Q: The target is the damage-inducible protein DinB from an unclassified Acidobacteriota bacterium: MNLAYDELLRYTSAERDKWRRWLTTNPSAMEAPVQPDGRLPTVGRLIDHIFLVERRHLQRLTGDRLSDSTGLTANNVPPLFDYGASVRRELEQYVGELDDDVADQVRTFEVREQQWPMTPRKLLFHILVHEIRHWAQIALAVRLAGFEPPGDHDLFYSKALR

The starting minibinder is: MTRKEQIKEIKKLTKAIKAVSNDLAFEIFKKHTAGVNLDDHDSDDADDVYLEIKSEVDKKGAFKDEKRFKKYLKLVGRALQAMIAQ

Computed backbone of the complex, before any changes:
Amino acid sequence: MNLAYDELLRYTSAERDKWRRWLTTNPSAMEAPVQPDGRLPTVGRLIDHIFLVERRHLQRLTGDRLSDSTGLTANNVPPLFDYGASVRRELEQYVGELDDDVADQVRTFEVREQQWPMTPRKLLFHILVHEIRHWAQIALAVRLAGFEPPGDHDLFYSKALR
Amino acid sequence: MTRKEQIKEIKKLTKAIKAVSNDLAFEIFKKHTAGVNLDDHDSDDADDVYLEIKSEVDKKGAFKDEKRFKKYLKLVGRALQAMIAQ
Repeated sequence: MNLAYDELLRYTSAERDKWRRWLTTNPSAMEAPVQPDGRLPTVGRLIDHIFLVERRHLQRLTGDRLSDSTGLTANNVPPLFDYGASVRRELEQYVGELDDDVADQVRTFEVREQQWPMTPRKLLFHILVHEIRHWAQIALAVRLAGFEPPGDHDLFYSKALR
Repeated sequence: MTRKEQIKEIKKLTKAIKAVSNDLAFEIFKKHTAGVNLDDHDSDDADDVYLEIKSEVDKKGAFKDEKRFKKYLKLVGRALQAMIAQ
């Protein structure tokens, strides 16, 4: 029995749509603190990071040069989520064309000048698990800042899956 | 790797980075790593820091020798891996 990757794509895309709608009406939440002393100090910077990570790992999978940045300011909701949606469309195209045998073959990926053996399947799951972990941080951060964020983000209740 | 071993490895790599760097390259490394926690960080945070260092060092022309630039980047990558305690 295999978990279907497209189910996680549907779940995470539905969560992004929920967050986009809420942030559009609550744009000051983009400045809510996550780690004020860290590299990703605000909700907006963490969302930018989510989308850039998806871009970079897709670029690793396709053999393309890694992007240095999104090129966006992390406080403007529509351009940032448009960037994320564009990357997601490319990821969906890659996955839709990916042979299961290729997905299960160990490749060597270059990460920060070091060589890491893993399967494309593992890297694909990392992309979505990484995103899910960060949306949990975002949900906590906006609540701690005094916002009432959108509804329950728990996969258990999501209508994106049966 | 123990915390003590981690600190020792980071110190060793930092000295090696200094040895291959001019003042500018070393200051860029220090600037971007000052905010990196020694607690568990994911590999994606380390990628952010690595690419910021690479981009700034390249844009500012800190290295004229490609072999030395490559050696610098390899050492930076290893230092960041050690910093995230994975």

How does it sit?

A: All structures and binding outcomes here are computed, not measured. The binder's acidic third helix faces a patch rich in arginine and histidine. Its Asp44 hydrogen-bonds to target His57 and His126, while Asp47, Asp48 and Glu52 between them form salt bridges with target Arg39, Arg56, Arg60 and Arg112. The fourth helix lies along the target from Arg112 to Trp116. Each mutant is compared with the template, the best design so far.

Q: Binder Leu51, in the third helix, rests against target Arg56 and Leu66. How does binding shift, if at all, with L51F?

A: It is predicted to shift upward, and this mutant becomes the template. Phe51 keeps both contacts and reaches target Asp68, so the larger ring probably covers this surface more fully.

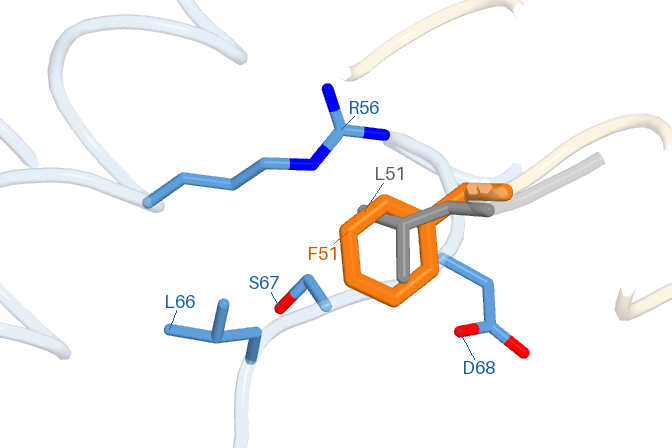
L51F beside target Arg56, Leu66, Ser67 and Asp68, with the old side chain gray, the new one orange and target residues blue. Here and below, any dashes link polar atoms that lie close in one sampled model; the text goes by what most predictions agree on, which may be fewer bonds.

Q: Binder Gly77, in the fourth helix, makes a backbone hydrogen bond to target Gln114. Is G77Q worth synthesizing for tighter binding?

A: No, it is predicted to bind worse. Gln77 hydrogen-bonds to target Arg112 and Gln114, but binder Gln81 loses its hold on target Arg112 and Trp116. The added side chain may crowd its neighbors.

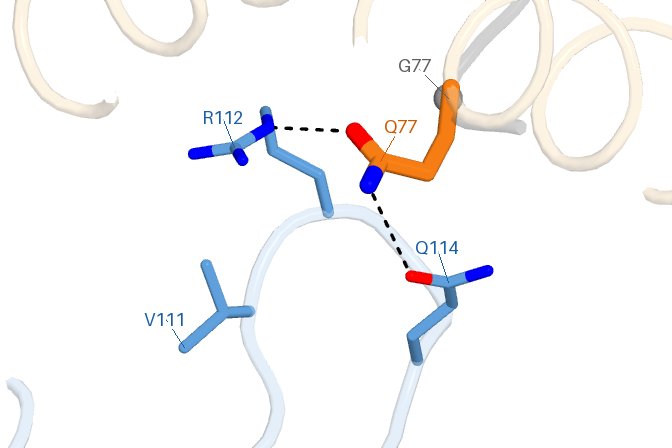
G77Q with target Val111, Arg112 and Gln114.

Q: Binder Asp48 pairs with target Arg56 and hydrogen-bonds to His49. Does D48S leave binding unchanged?

A: No, predicted binding goes down. Serine keeps the histidine bond but loses the salt bridge, suggesting that the negative charge matters.

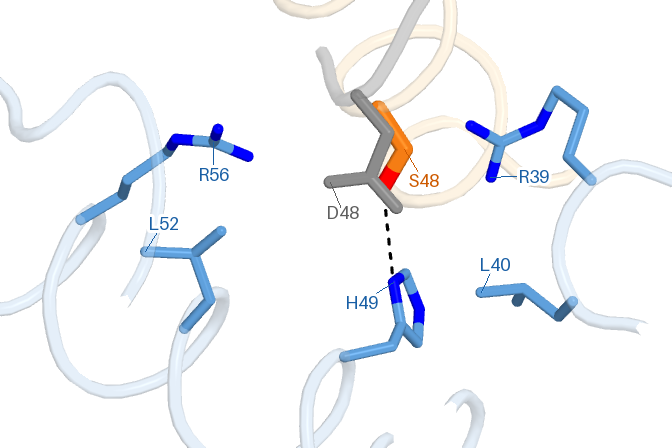
D48S with target Arg39, His49 and Arg56.

Q: Binder Lys70, in the fourth helix, has no lasting target contact. Does K70R shift binding?

A: The predictions show no real shift. Arginine finds no stable partner either, so the template keeps lysine.

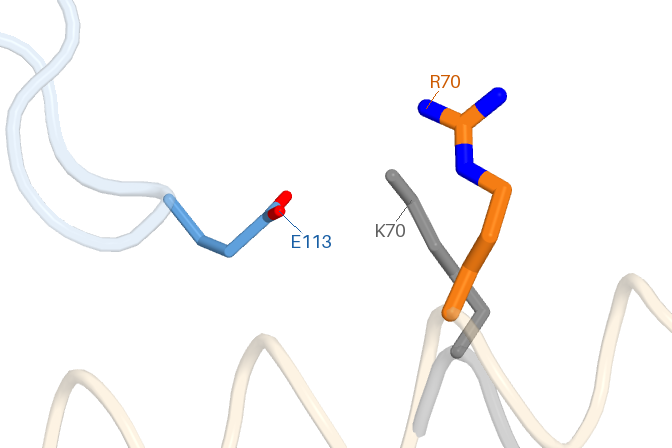
K70R with target Glu113.

Q: Further along that helix, Gln81 hydrogen-bonds to target Arg112 and leans on Trp116. Is Q81F worth making?

A: Probably not; modelled binding looks about the same. The ring meets target Val111, Arg112, Gln114 and Trp116, and binder Leu80 settles against that arginine. However, the arginine loses hydrogen bonds from binder Gln81 and Ser43, which may cancel the gain in packing.

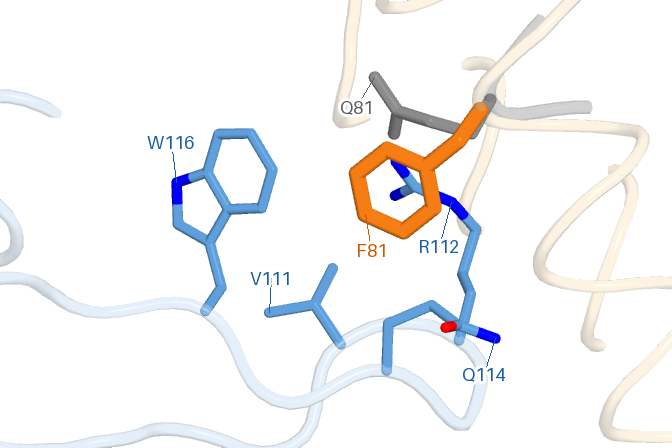
Q81F with target Val111, Arg112, Gln114 and Trp116.

Q: Binder Glu52 forms a salt bridge with target Arg39. Does E52Q leave binding unchanged?

A: Yes, essentially unchanged in the prediction. Gln52 only grazes target Arg39 and Arg45, but binder Asp45 now pairs with Arg39, perhaps compensating.

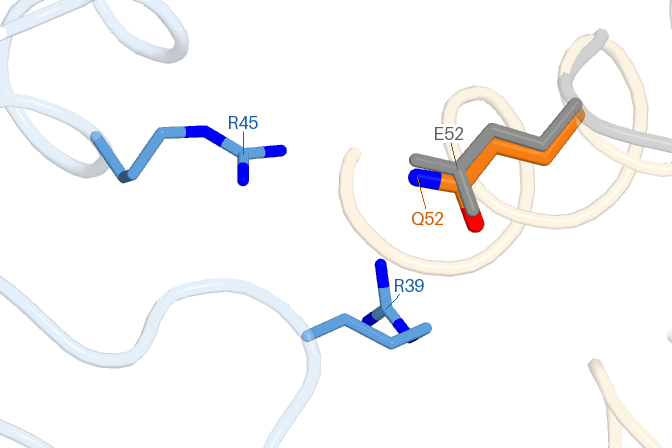
E52Q with target Arg39 and Arg45.

Q: Binder Lys74, in the fourth helix, lies against target Glu113. Which way, if any, does K74E move binding?

A: Computed binding hardly moves. Glu74 makes only slight contact with that glutamate, and tolerance of the reversed charge suggests the pairing contributes little.

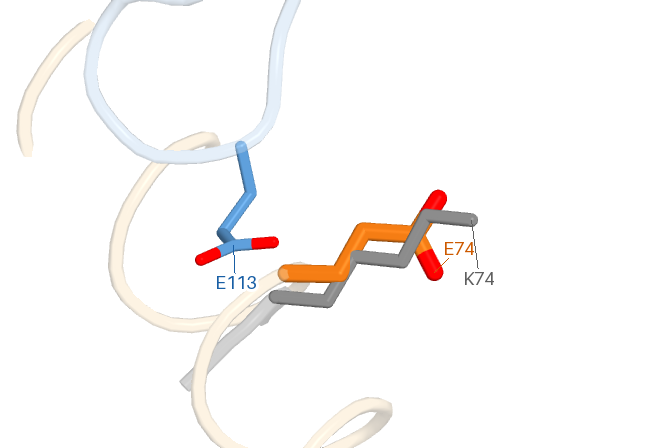
K74E with target Glu113.

Q: Returning to binder Gly77 and its backbone bond to target Gln114, is G77V worth synthesizing?

A: No, it is predicted to bind far worse. Valine presses against target Arg112, Glu113 and Gln114, the backbone bond disappears, and the binder changes position. Binder Ser43 loses a hydrogen bond to target Arg112, and binder Gln81 leaves target Trp116. Together with G77Q, this suggests there is little room for a side chain.

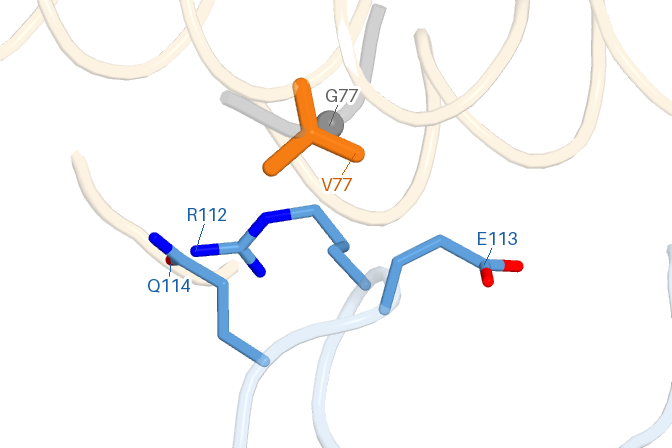
G77V with target Arg112, Glu113 and Gln114.

Q: Binder Leu80, in the fourth helix, just brushes target Arg112. Is binding the same with L80A?

A: No, it is expected to drop. Alanine has no stable target contact, and binder Ser43 loses a hydrogen bond to target Arg112. New contacts appear from binder Val36 to target Arg39 and from binder Asp42 to target His130 and His134, without making up the difference. Leucine may help position the arginine, though the contacts don't settle the cause.

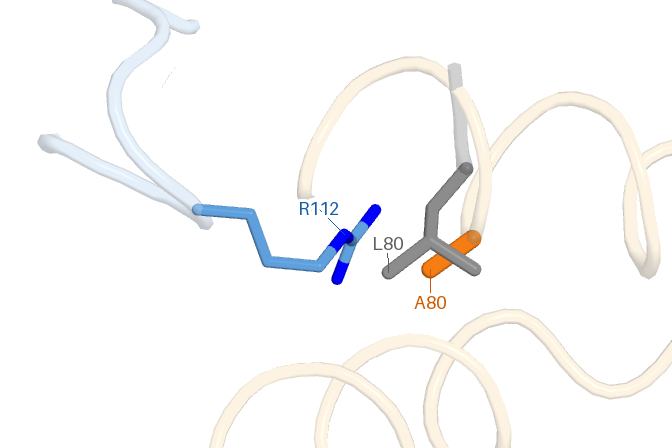
L80A with target Arg112.

Q: The template's Phe51 covers target Arg56, Leu66 and Asp68. How does binding respond to F51V?

A: It shifts downward in the prediction, so phenylalanine stays. Valine touches target Arg56 and Asp68 but misses Leu66. Reach seems important, since neither valine nor leucine spans the whole patch.

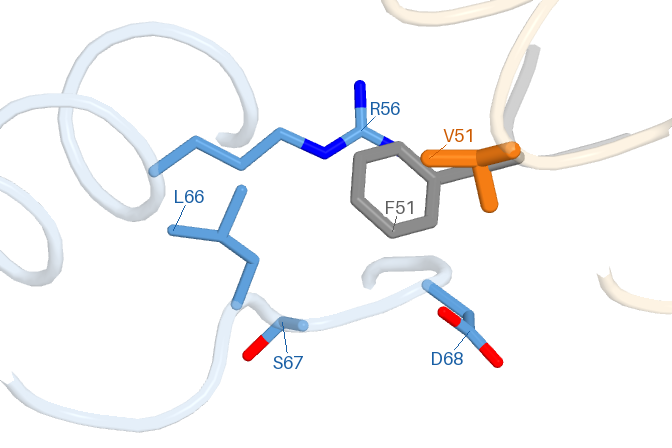
F51V with target Arg56, Leu66, Ser67 and Asp68.

Q: Binder Gln81 still contacts target Arg112 and Trp116. Would Q81S be worth making for a tighter binder?

A: Probably not; predicted binding is about level. Serine gives up the tryptophan contact but hydrogen-bonds to target Arg112 and Gln114, while binder Leu80 closes on the arginine. It looks like an even trade.

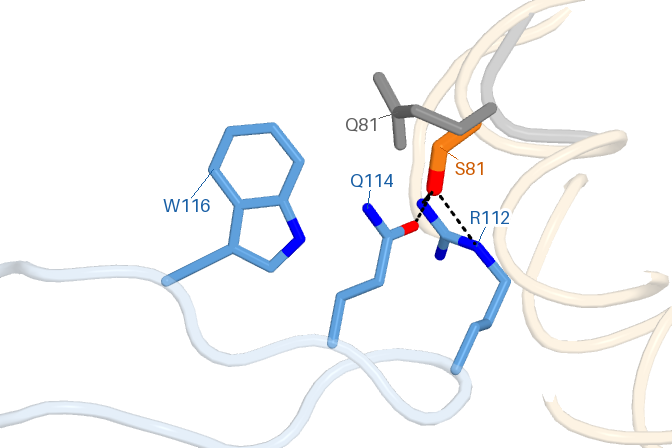
Q81S with target Arg112, Gln114 and Trp116.

Q: Binder Ser55, in the third helix, skims target Asp68. Does S55T leave binding as it is?

A: Yes, the computed result is much the same. Threonine touches that aspartate just as lightly, so its extra methyl group apparently adds little.

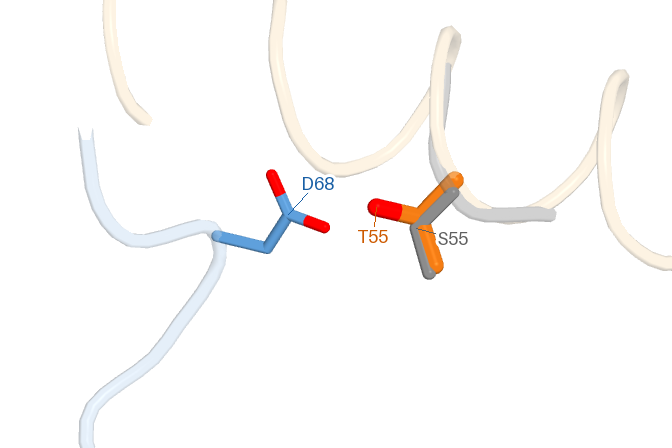
S55T with target Asp68.

Q: In the same helix, Asp45 lightly touches target Arg39, Leu40 and His49. Is there any shift with D45N?

A: No appreciable shift is predicted. Asparagine keeps those glancing contacts, suggesting that the charge is dispensable in this template. Aspartate stays.

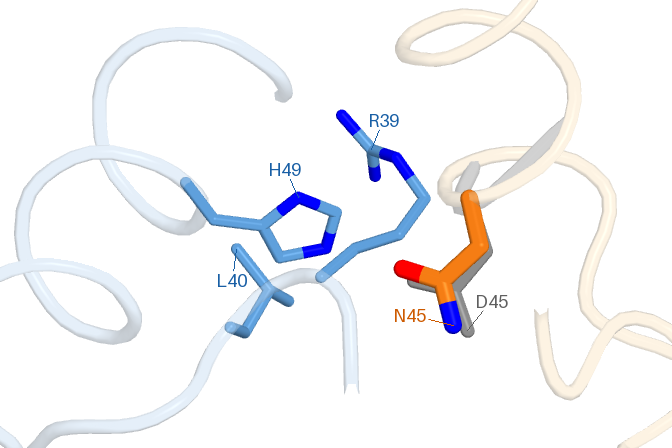
D45N with target Arg39, Leu40 and His49.

Q: Gly35 sits in a binder loop without a consistent target contact. Is G35L worth synthesizing?

A: Yes, likely worth it: predicted binding improves, and the mutation joins L51F in the template. Leu35 lies against Gly38 and Arg39 in a target loop. Binder Asp45 also gains a salt bridge to target Arg39, and binder Leu80 meets target Arg112. The leucine probably adds buried surface and may steady Arg39 among the binder's acids.

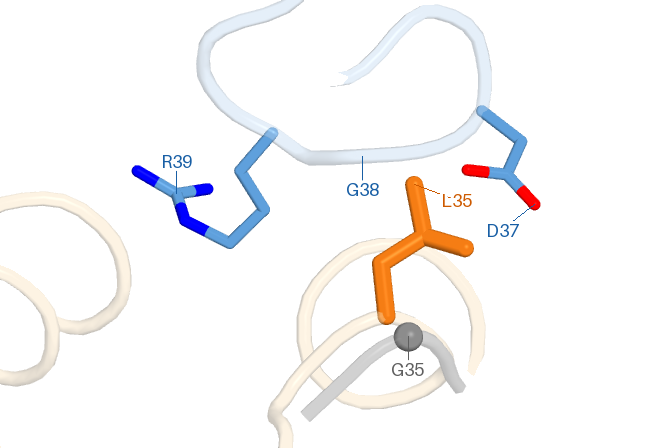
G35L with target Asp37, Gly38 and Arg39.

Q: In this template, Gln81 again bonds to target Arg112 and rests on Trp116. Does Q81V leave binding unchanged?

A: No, modelled binding goes down. Valine retains only the tryptophan contact. Binder Ser43 and Leu80 each lose a contact with target Arg112, and binder Gly77 loses its bond to target Gln114. Glutamine, phenylalanine and serine all engage the arginine, so valine's failure to do so may explain the drop, although its template differs from that of Q81F and Q81S.

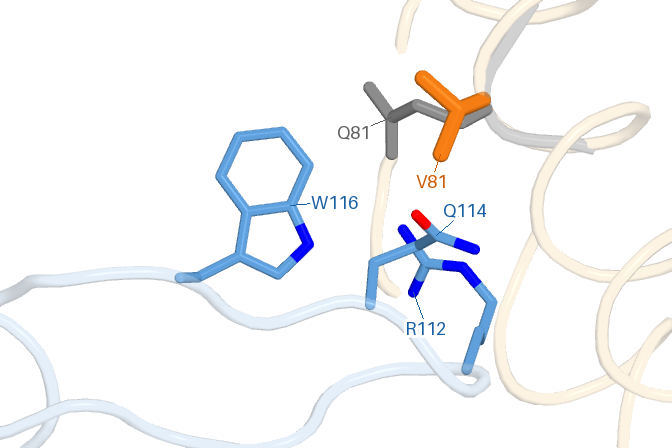
Q81V with target Arg112, Gln114 and Trp116.

Q: Binder Tyr72, in the fourth helix, makes no persistent target contact. How does Y72F shift binding, if at all?

A: Predicted binding stays about where it is. Phenylalanine is also clear of the target, so the hydroxyl seems unimportant to the interface. The template keeps tyrosine.

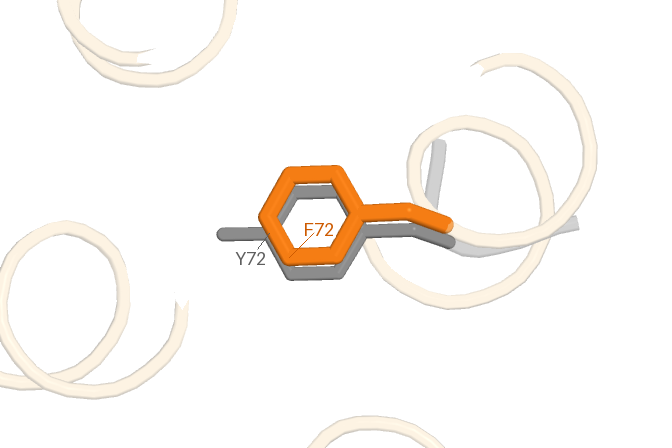
Y72F, with no target residue near enough to draw.

Q: Which design is best overall?

A: The one carrying G35L and L51F, predicted to bind better than the start and with a confidently modelled interface: MTRKEQIKEIKKLTKAIKAVSNDLAFEIFKKHTALVNLDDHDSDDADDVYFEIKSEVDKKGAFKDEKRFKKYLKLVGRALQAMIAQ

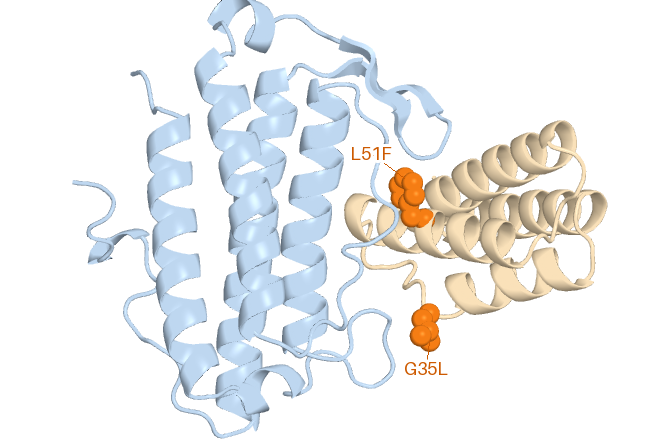
The final complex, with the target pale blue, the binder pale orange and the G35L and L51F side chains as orange spheres.

Q: What does this target want from a binder?

A: The predictions favor an acidic helix facing its arginines and histidines. Binder Asp48 appears to need its charge, whereas Asp45 and Glu52 each tolerate an amide in the L51F template. Binder Ser43, Asp44, Asp47 and Tyr50 also make polar contacts, though no mutant tests them. Around this core, the favored binder residues are a broad aromatic at position 51, leucine at 35 against the target's Arg39 loop, and leucine at 80. Position 81 accepts varied side chains that engage target Arg112.

The predictions argue against adding bulk at binder Gly77, shrinking positions 51 or 80, and placing valine at 81. Conservative swaps at the edge of the interface or away from it offer little expected gain.